User: The target is a DUF3237 family protein from Actinomycetes.

Target sequence: MAAVSPDRPIELEFLFEFLMELASASKPAHDLGPTPSGYRAVGSITGGWVKGPRINARVIEGIDYAIRRPDNALVPDIRVVIETDDGAKILMSYKGVIEPWDEILKARKGEPYDESKINWKVMITFETSAEKYDWLNRTQAVGRGAVVEGGFHYRAYELV

Starting binder: MTEEEKQAAIERINEQKEEVQAKMRAVARRLRAEGALVVVIPRSGGTMQIQPVDPDNPKLNPGLMRELERLVAEHNVLQRELMAVKAL

This is the structural model for those sequences.
Amino acid sequence: MAAVSPDRPIELEFLFEFLMELASASKPAHDLGPTPSGYRAVGSITGGWVKGPRINARVIEGIDYAIRRPDNALVPDIRVVIETDDGAKILMSYKGVIEPWDEILKARKGEPYDESKINWKVMITFETSAEKYDWLNRTQAVGRGAVVEGGFHYRAYELV
Amino acid sequence: MTEEEKQAAIERINEQKEEVQAKMRAVARRLRAEGALVVVIPRSGGTMQIQPVDPDNPKLNPGLMRELERLVAEHNVLQRELMAVKAL
């Protein structure tokens, strides 16, 4: 049995794209304000979808335990349940860094902004007992996100 | 225009934009229920564009797509009005 070498490069393979629907302006996040960890706002993920070559799913519900840091970054911290077209339930968990957050807020408000300034990446893991999707329990993924109407849209890639 | 008048205009336009955005979301949910995924993307300057996930998906209902296009055009008019008011 050959040893695994850390000198092997990690590669990216497309996994899926997904949308996380956020609460509308009429159902705002629970705003805890400035805490020692940063400015905490806890928001609901109320829907969305996952589409890829190996999995298609709906977003059922989840929570974002977000922190706005004083260095103008948002740190998402998301736990969400998705349900596949064939009924399997999967916990999708991700954290990341989105910066500069003020630039993202301009995009959400319909103000001029500079797309080239935006760094928005997440790290994603999964948990499921469904045999068909057991491979997700061993999947480590990364994604790049963007604002769209009604939520956040991502492309995700598996680390291989 | 006074600062009070400018702020009142901004608030009015933003209310109108929110109403249009809610209608866009409703149309996108109708498309999704029929098996077609679309996103509506804000661009630099705040105007929006429709991007189907798969442009060749035969489930992209033409009537719903035309309605979404109309709503996006309405949003973009409001967005240009907003930028003009903010520049005063």

Model: Every structure and binding outcome discussed here is computed by a prediction model, not measured.

User: The first candidate combines Q21H, in the binder's first helix, with L37A, in a loop. How does it fare?

Model: It is a far poorer predicted binder than the start. Originally, the binder's Q21 rests against target E149, and its L37 against target W49 and K51. The variant cannot be placed reliably on the target. Lost packing is a plausible cause, but either swap could be responsible.

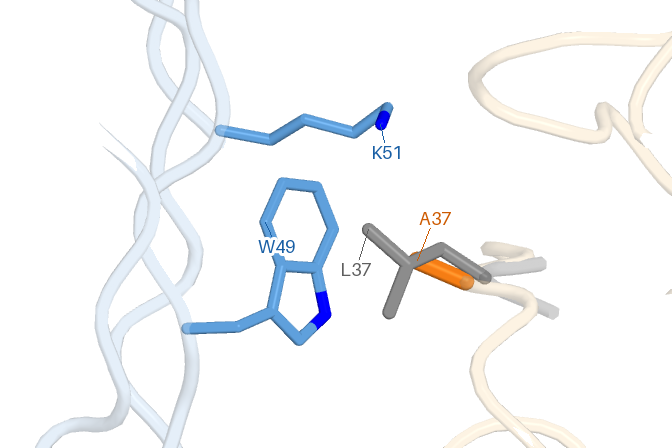
L37A beside target W49 and K51, with the old side chain in gray, the new one in orange and target residues in blue. Here and below, any dashes link polar atoms that lie close in one sampled model; the text goes by what most predictions agree on, which may be fewer bonds.

User: What about V40H, in the binder's first strand?

Model: This gives a much poorer predicted binder. The valine lies against target E149, and their backbones share a hydrogen bond. With histidine, no dependable binding arrangement emerges. Valine's branched shape favors strands, so it may help hold the backbone in position for that bond.

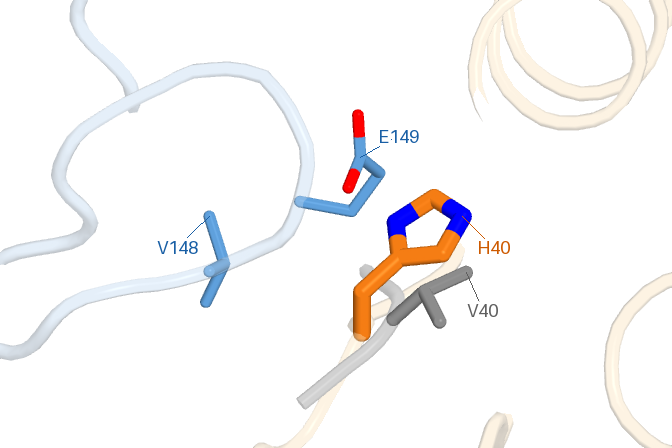
V40H, overlaid on the earlier design's pose, with target V148 and E149.

User: And its neighbor, V39A?

Model: Again, a far poorer predicted binder. The binder's V39 nestles against target V148 and H153, whereas the alanine variant's placement is uncertain. Trimming the side chain probably leaves too little nonpolar surface to cover this patch.

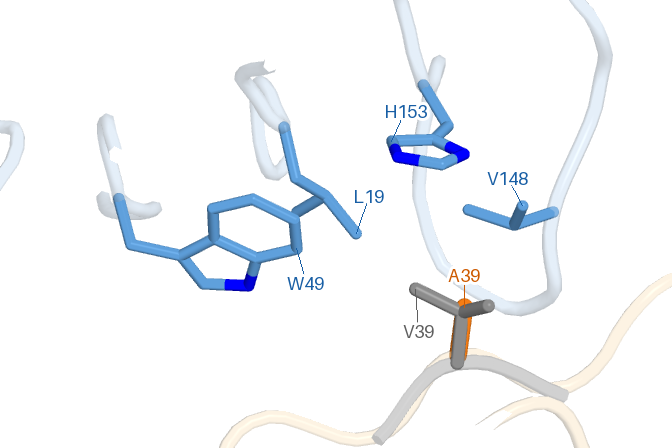
V39A with target L19, W49, V148 and H153.

User: What happens with M24Y and R32I together in the first helix?

Model: The pair makes a poorer predicted binder. The binder's M24 only grazes target E149, while tyrosine packs and hydrogen-bonds there. However, its R32 has a salt bridge to target E21 and leans on W49, and isoleucine keeps no consistent contact. Elsewhere, binder V39 gains target W49, but binder Q21, Q79 and K86 lose contacts with target E149, G110 and E111, respectively. Losing the arginine may matter most, though the swaps are not tested separately.

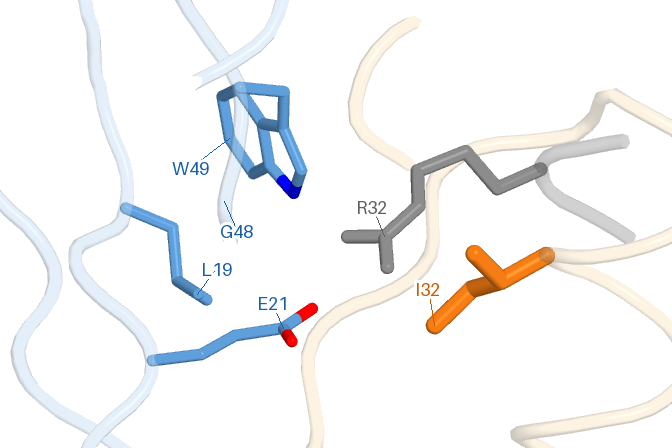
R32I with target L19, E21, G48 and W49.

User: In the same helix, how do K17F and R25E do?

Model: That candidate is a much poorer predicted binder, with no trustworthy docked position. In the start, binder K17 just brushes target K109 and G110, while binder R25 lies against target E149 and forms a salt bridge with it. Glutamate would put like charges together there, a likely penalty, although the phenylalanine may contribute too.

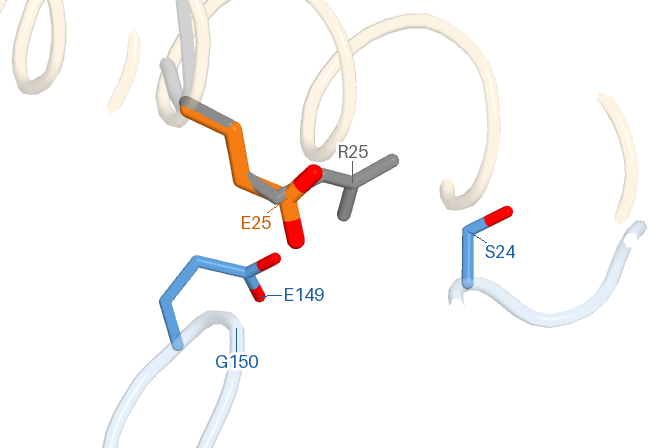
R25E, superimposed on the earlier design's pose, with target S24, E149 and G150.

User: Back in the strand, what does V40K do?

Model: It yields a far poorer predicted binder. Lysine could in principle pair with target E149, yet valine's packing and backbone bond there give way to an uncertain complex. Since histidine also does badly, the position seems to need a compact, strand-favoring side chain more than a complementary charge.

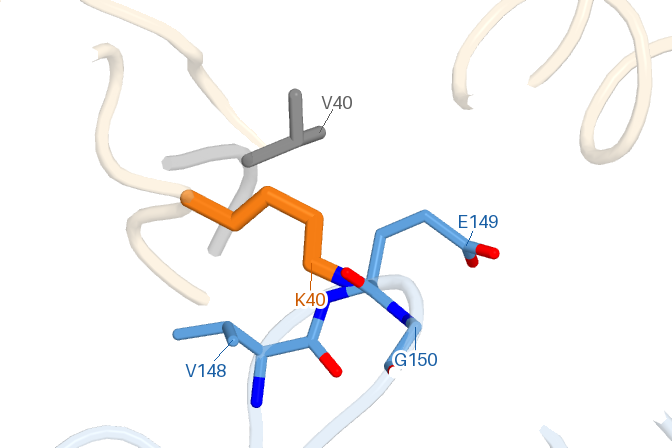
V40K, placed on the earlier design's pose, with target V148, E149 and G150.

User: And V53A, in a binder loop?

Model: This too is a much poorer predicted binder, so the start remains the best design so far. The valine sits against target E17 and W49, and the alanine variant has no reliable placement. Alanine is presumably too short to preserve that packing.

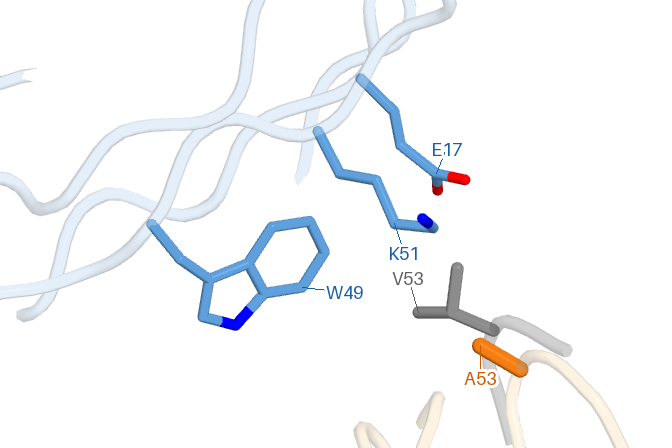
V53A, overlaid on the earlier design's pose, with target E17, W49 and K51.

User: How does V39L, in the strand, compare?

Model: It is a far better predicted binder and becomes the best design so far. Leucine touches target V148 and H153, just as valine does. Given the alanine result, the larger nonpolar side chain probably fills this patch more completely. Other contacts shift too: binder Q21 gains hydrogen bonds to target E149 and the R108 backbone, and binder M24 settles against E149. Meanwhile, binder V53, Q79 and K86 give up their respective interactions with target E17, G110 and E111.

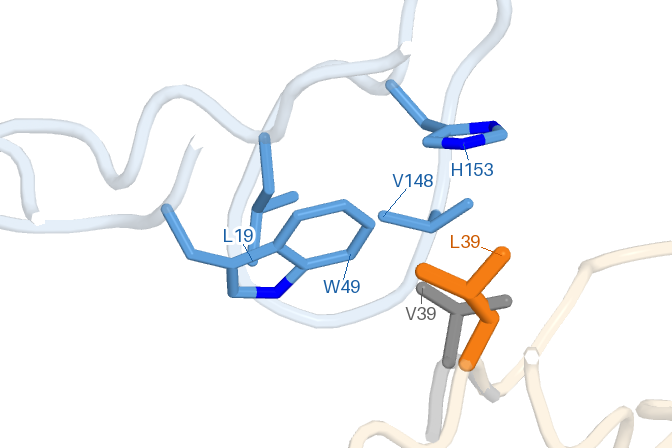
V39L with target L19, W49, V148 and H153.

User: With V39L carried forward, what does R29K do in the first helix?

Model: The result is a comparable predicted binder, and the swap is not kept. Both side chains are positively charged and only skim target E21, so little changes at the interface.

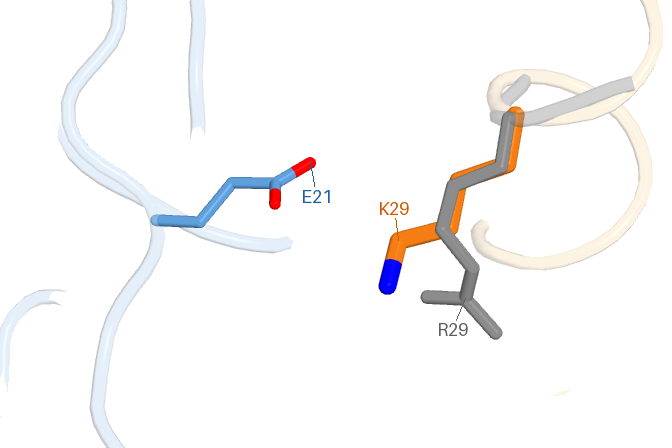
R29K with target E21.

User: What about G45A, in a loop?

Model: As a predicted binder it is about level with the best design so far, so glycine stays. Either residue makes only glancing contact with target P112, suggesting that the extra methyl group is tolerated but adds little.

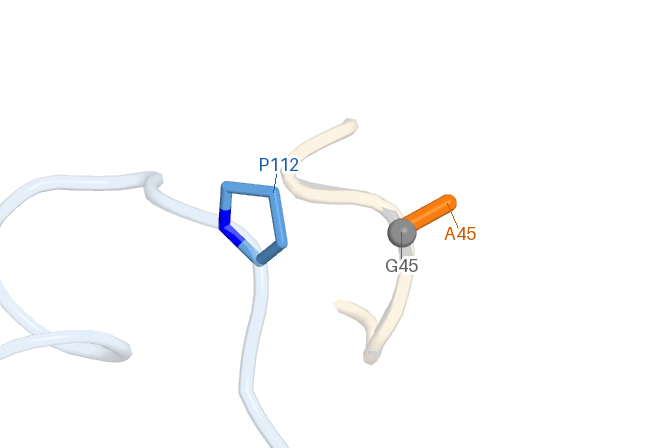
G45A with target P112.

User: Suppose R32Y in the first helix comes with H75S in the second?

Model: Together they make a far poorer predicted binder. Tyrosine keeps the arginine's packing against target W49 but cannot form its salt bridge to target E21. Serine drops the histidine's faint contact with target G110. Binder Q21 also loses its hydrogen bonds to target R108 and E149, although binder K86 regains its salt bridge to target E111. As with R32I, the missing charge is a reasonable suspect, but a second swap clouds the comparison.

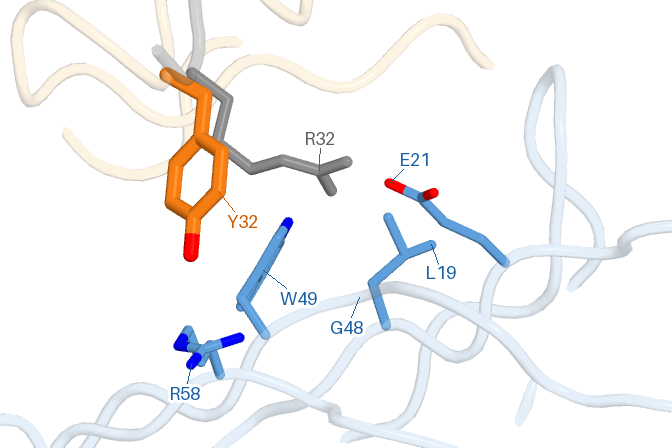
R32Y with target L19, E21, G48, W49 and R58.

User: And K86A alone, in the second helix?

Model: It is a poorer predicted binder. In the best design so far, this lysine hardly reaches target E111, and alanine makes no lasting contact. So small a change does not readily explain the result, though longer-range attraction between the charges might play a part.

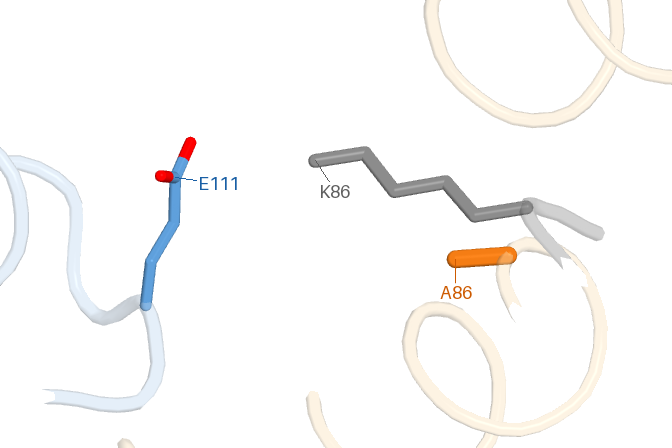
K86A with target E111.

User: How about R43V in the strand, plus V53W in its loop?

Model: A much poorer predicted binder results. Binder R43 forms a salt bridge with target E115, whereas valine merely grazes target Y113. Binder V53 rests on target W49 and K51, but tryptophan finds no stable contact. Binder S44 also loses its packing against E115. New contacts from binder K17, R29 and R32 to target G110, L22 and L19, respectively, do not compensate. The tryptophan may be too bulky, the salt bridge may be missed, or both.

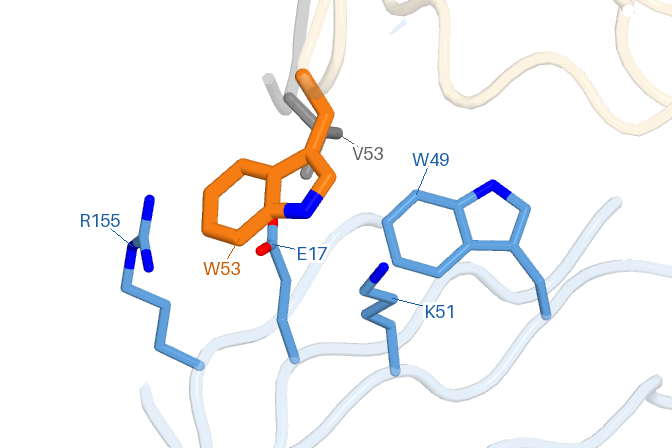
V53W with target E17, W49, K51 and R155.

User: What comes of Q21R in the first helix with the loop swap G45D?

Model: This candidate is a better predicted binder, so both swaps join V39L in the best design so far. Like glutamine, arginine lies against target E149 and hydrogen-bonds to the target's R108 backbone. It also reaches the K109 backbone and replaces the hydrogen bond to E149 with a salt bridge. The aspartate, like glycine, scarcely meets target P112.

Elsewhere, binder K17 gains a hydrogen bond to the target's G110 backbone, while binder M24, P42 and R43 lose interactions with target E149, A107 and E115, respectively. Arginine's reach and charge offer the likeliest explanation, but neither swap is tested alone.

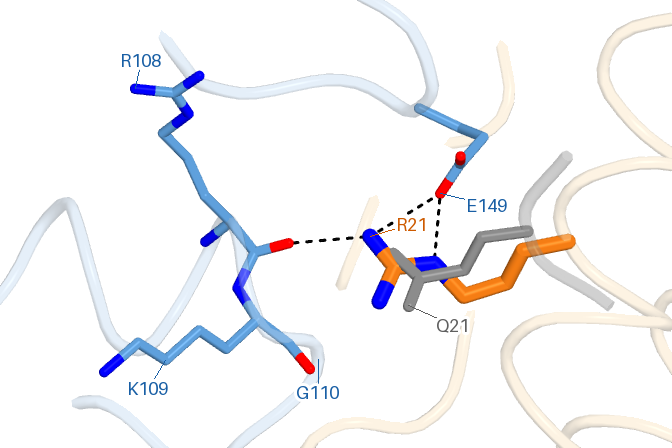
Q21R with target R108, K109, G110 and E149.

User: On that background, what about L37W in a loop and M83W in the second helix?

Model: They give a poorer predicted binder and are not kept. At binder position 37, tryptophan contacts target W49 and K51, as leucine does. At 83, methionine's packing against target P112 dwindles to a light touch. A rigid ring may fit there less well than a flexible chain, though either swap could carry the cost.

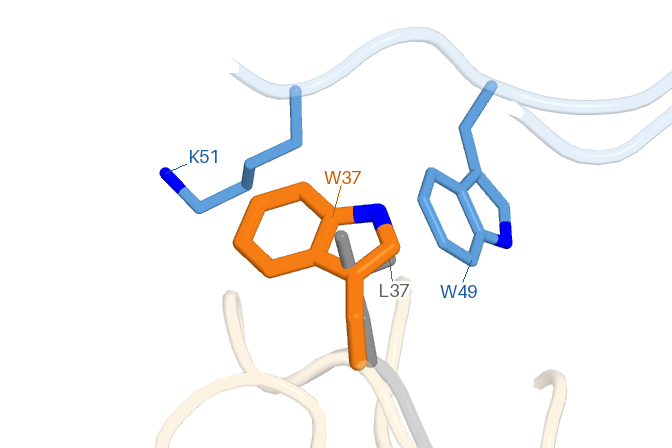
L37W with target W49 and K51.

User: Which design is best overall?

Model: The one carrying Q21R, V39L and G45D. It is a far better predicted binder than the start, and its interface is modelled with confidence.

Its sequence: MTEEEKQAAIERINEQKEEVRAKMRAVARRLRAEGALVLVIPRSDGTMQIQPVDPDNPKLNPGLMRELERLVAEHNVLQRELMAVKAL

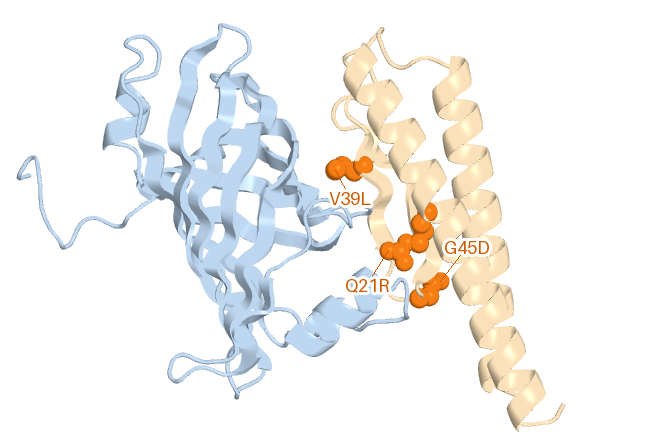
The whole final complex, with the target in pale blue, the binder in pale orange and side chains that differ from the start as orange spheres.

User: So what does this target want from a binder?

Model: The predictions favor well-fitted nonpolar side chains along the binder's strand. Its L39 covers target W49, V148 and H153, and offers the clearest lesson: leucine outperforms valine, which outperforms alanine. Binder V40 pairs with the backbone of target E149, where histidine and lysine both do badly. Binder P42 sits against target V147 and V148 and, along with binder S44, hydrogen-bonds to target Y113, though neither position is varied.

They also favor long, positive side chains facing the target's glutamates. In the best design, binder R21 and R25 form salt bridges with target E149, and binder R29 and R32 with target E21, while binder K17 and R21 reach the target backbone from R108 to G110. Lysine appears acceptable at binder position 29 and worth keeping at 86. Around these, binder L37 and V53 meet target W49 and K51, and binder M83 meets target P112.

The predictions argue against shrinking binder positions 39 or 53 to alanine. More tentatively, because the evidence comes from paired swaps, they disfavor an acid at 25, an uncharged residue at 32, alanine at 37, and tryptophan at 37, 53 or 83.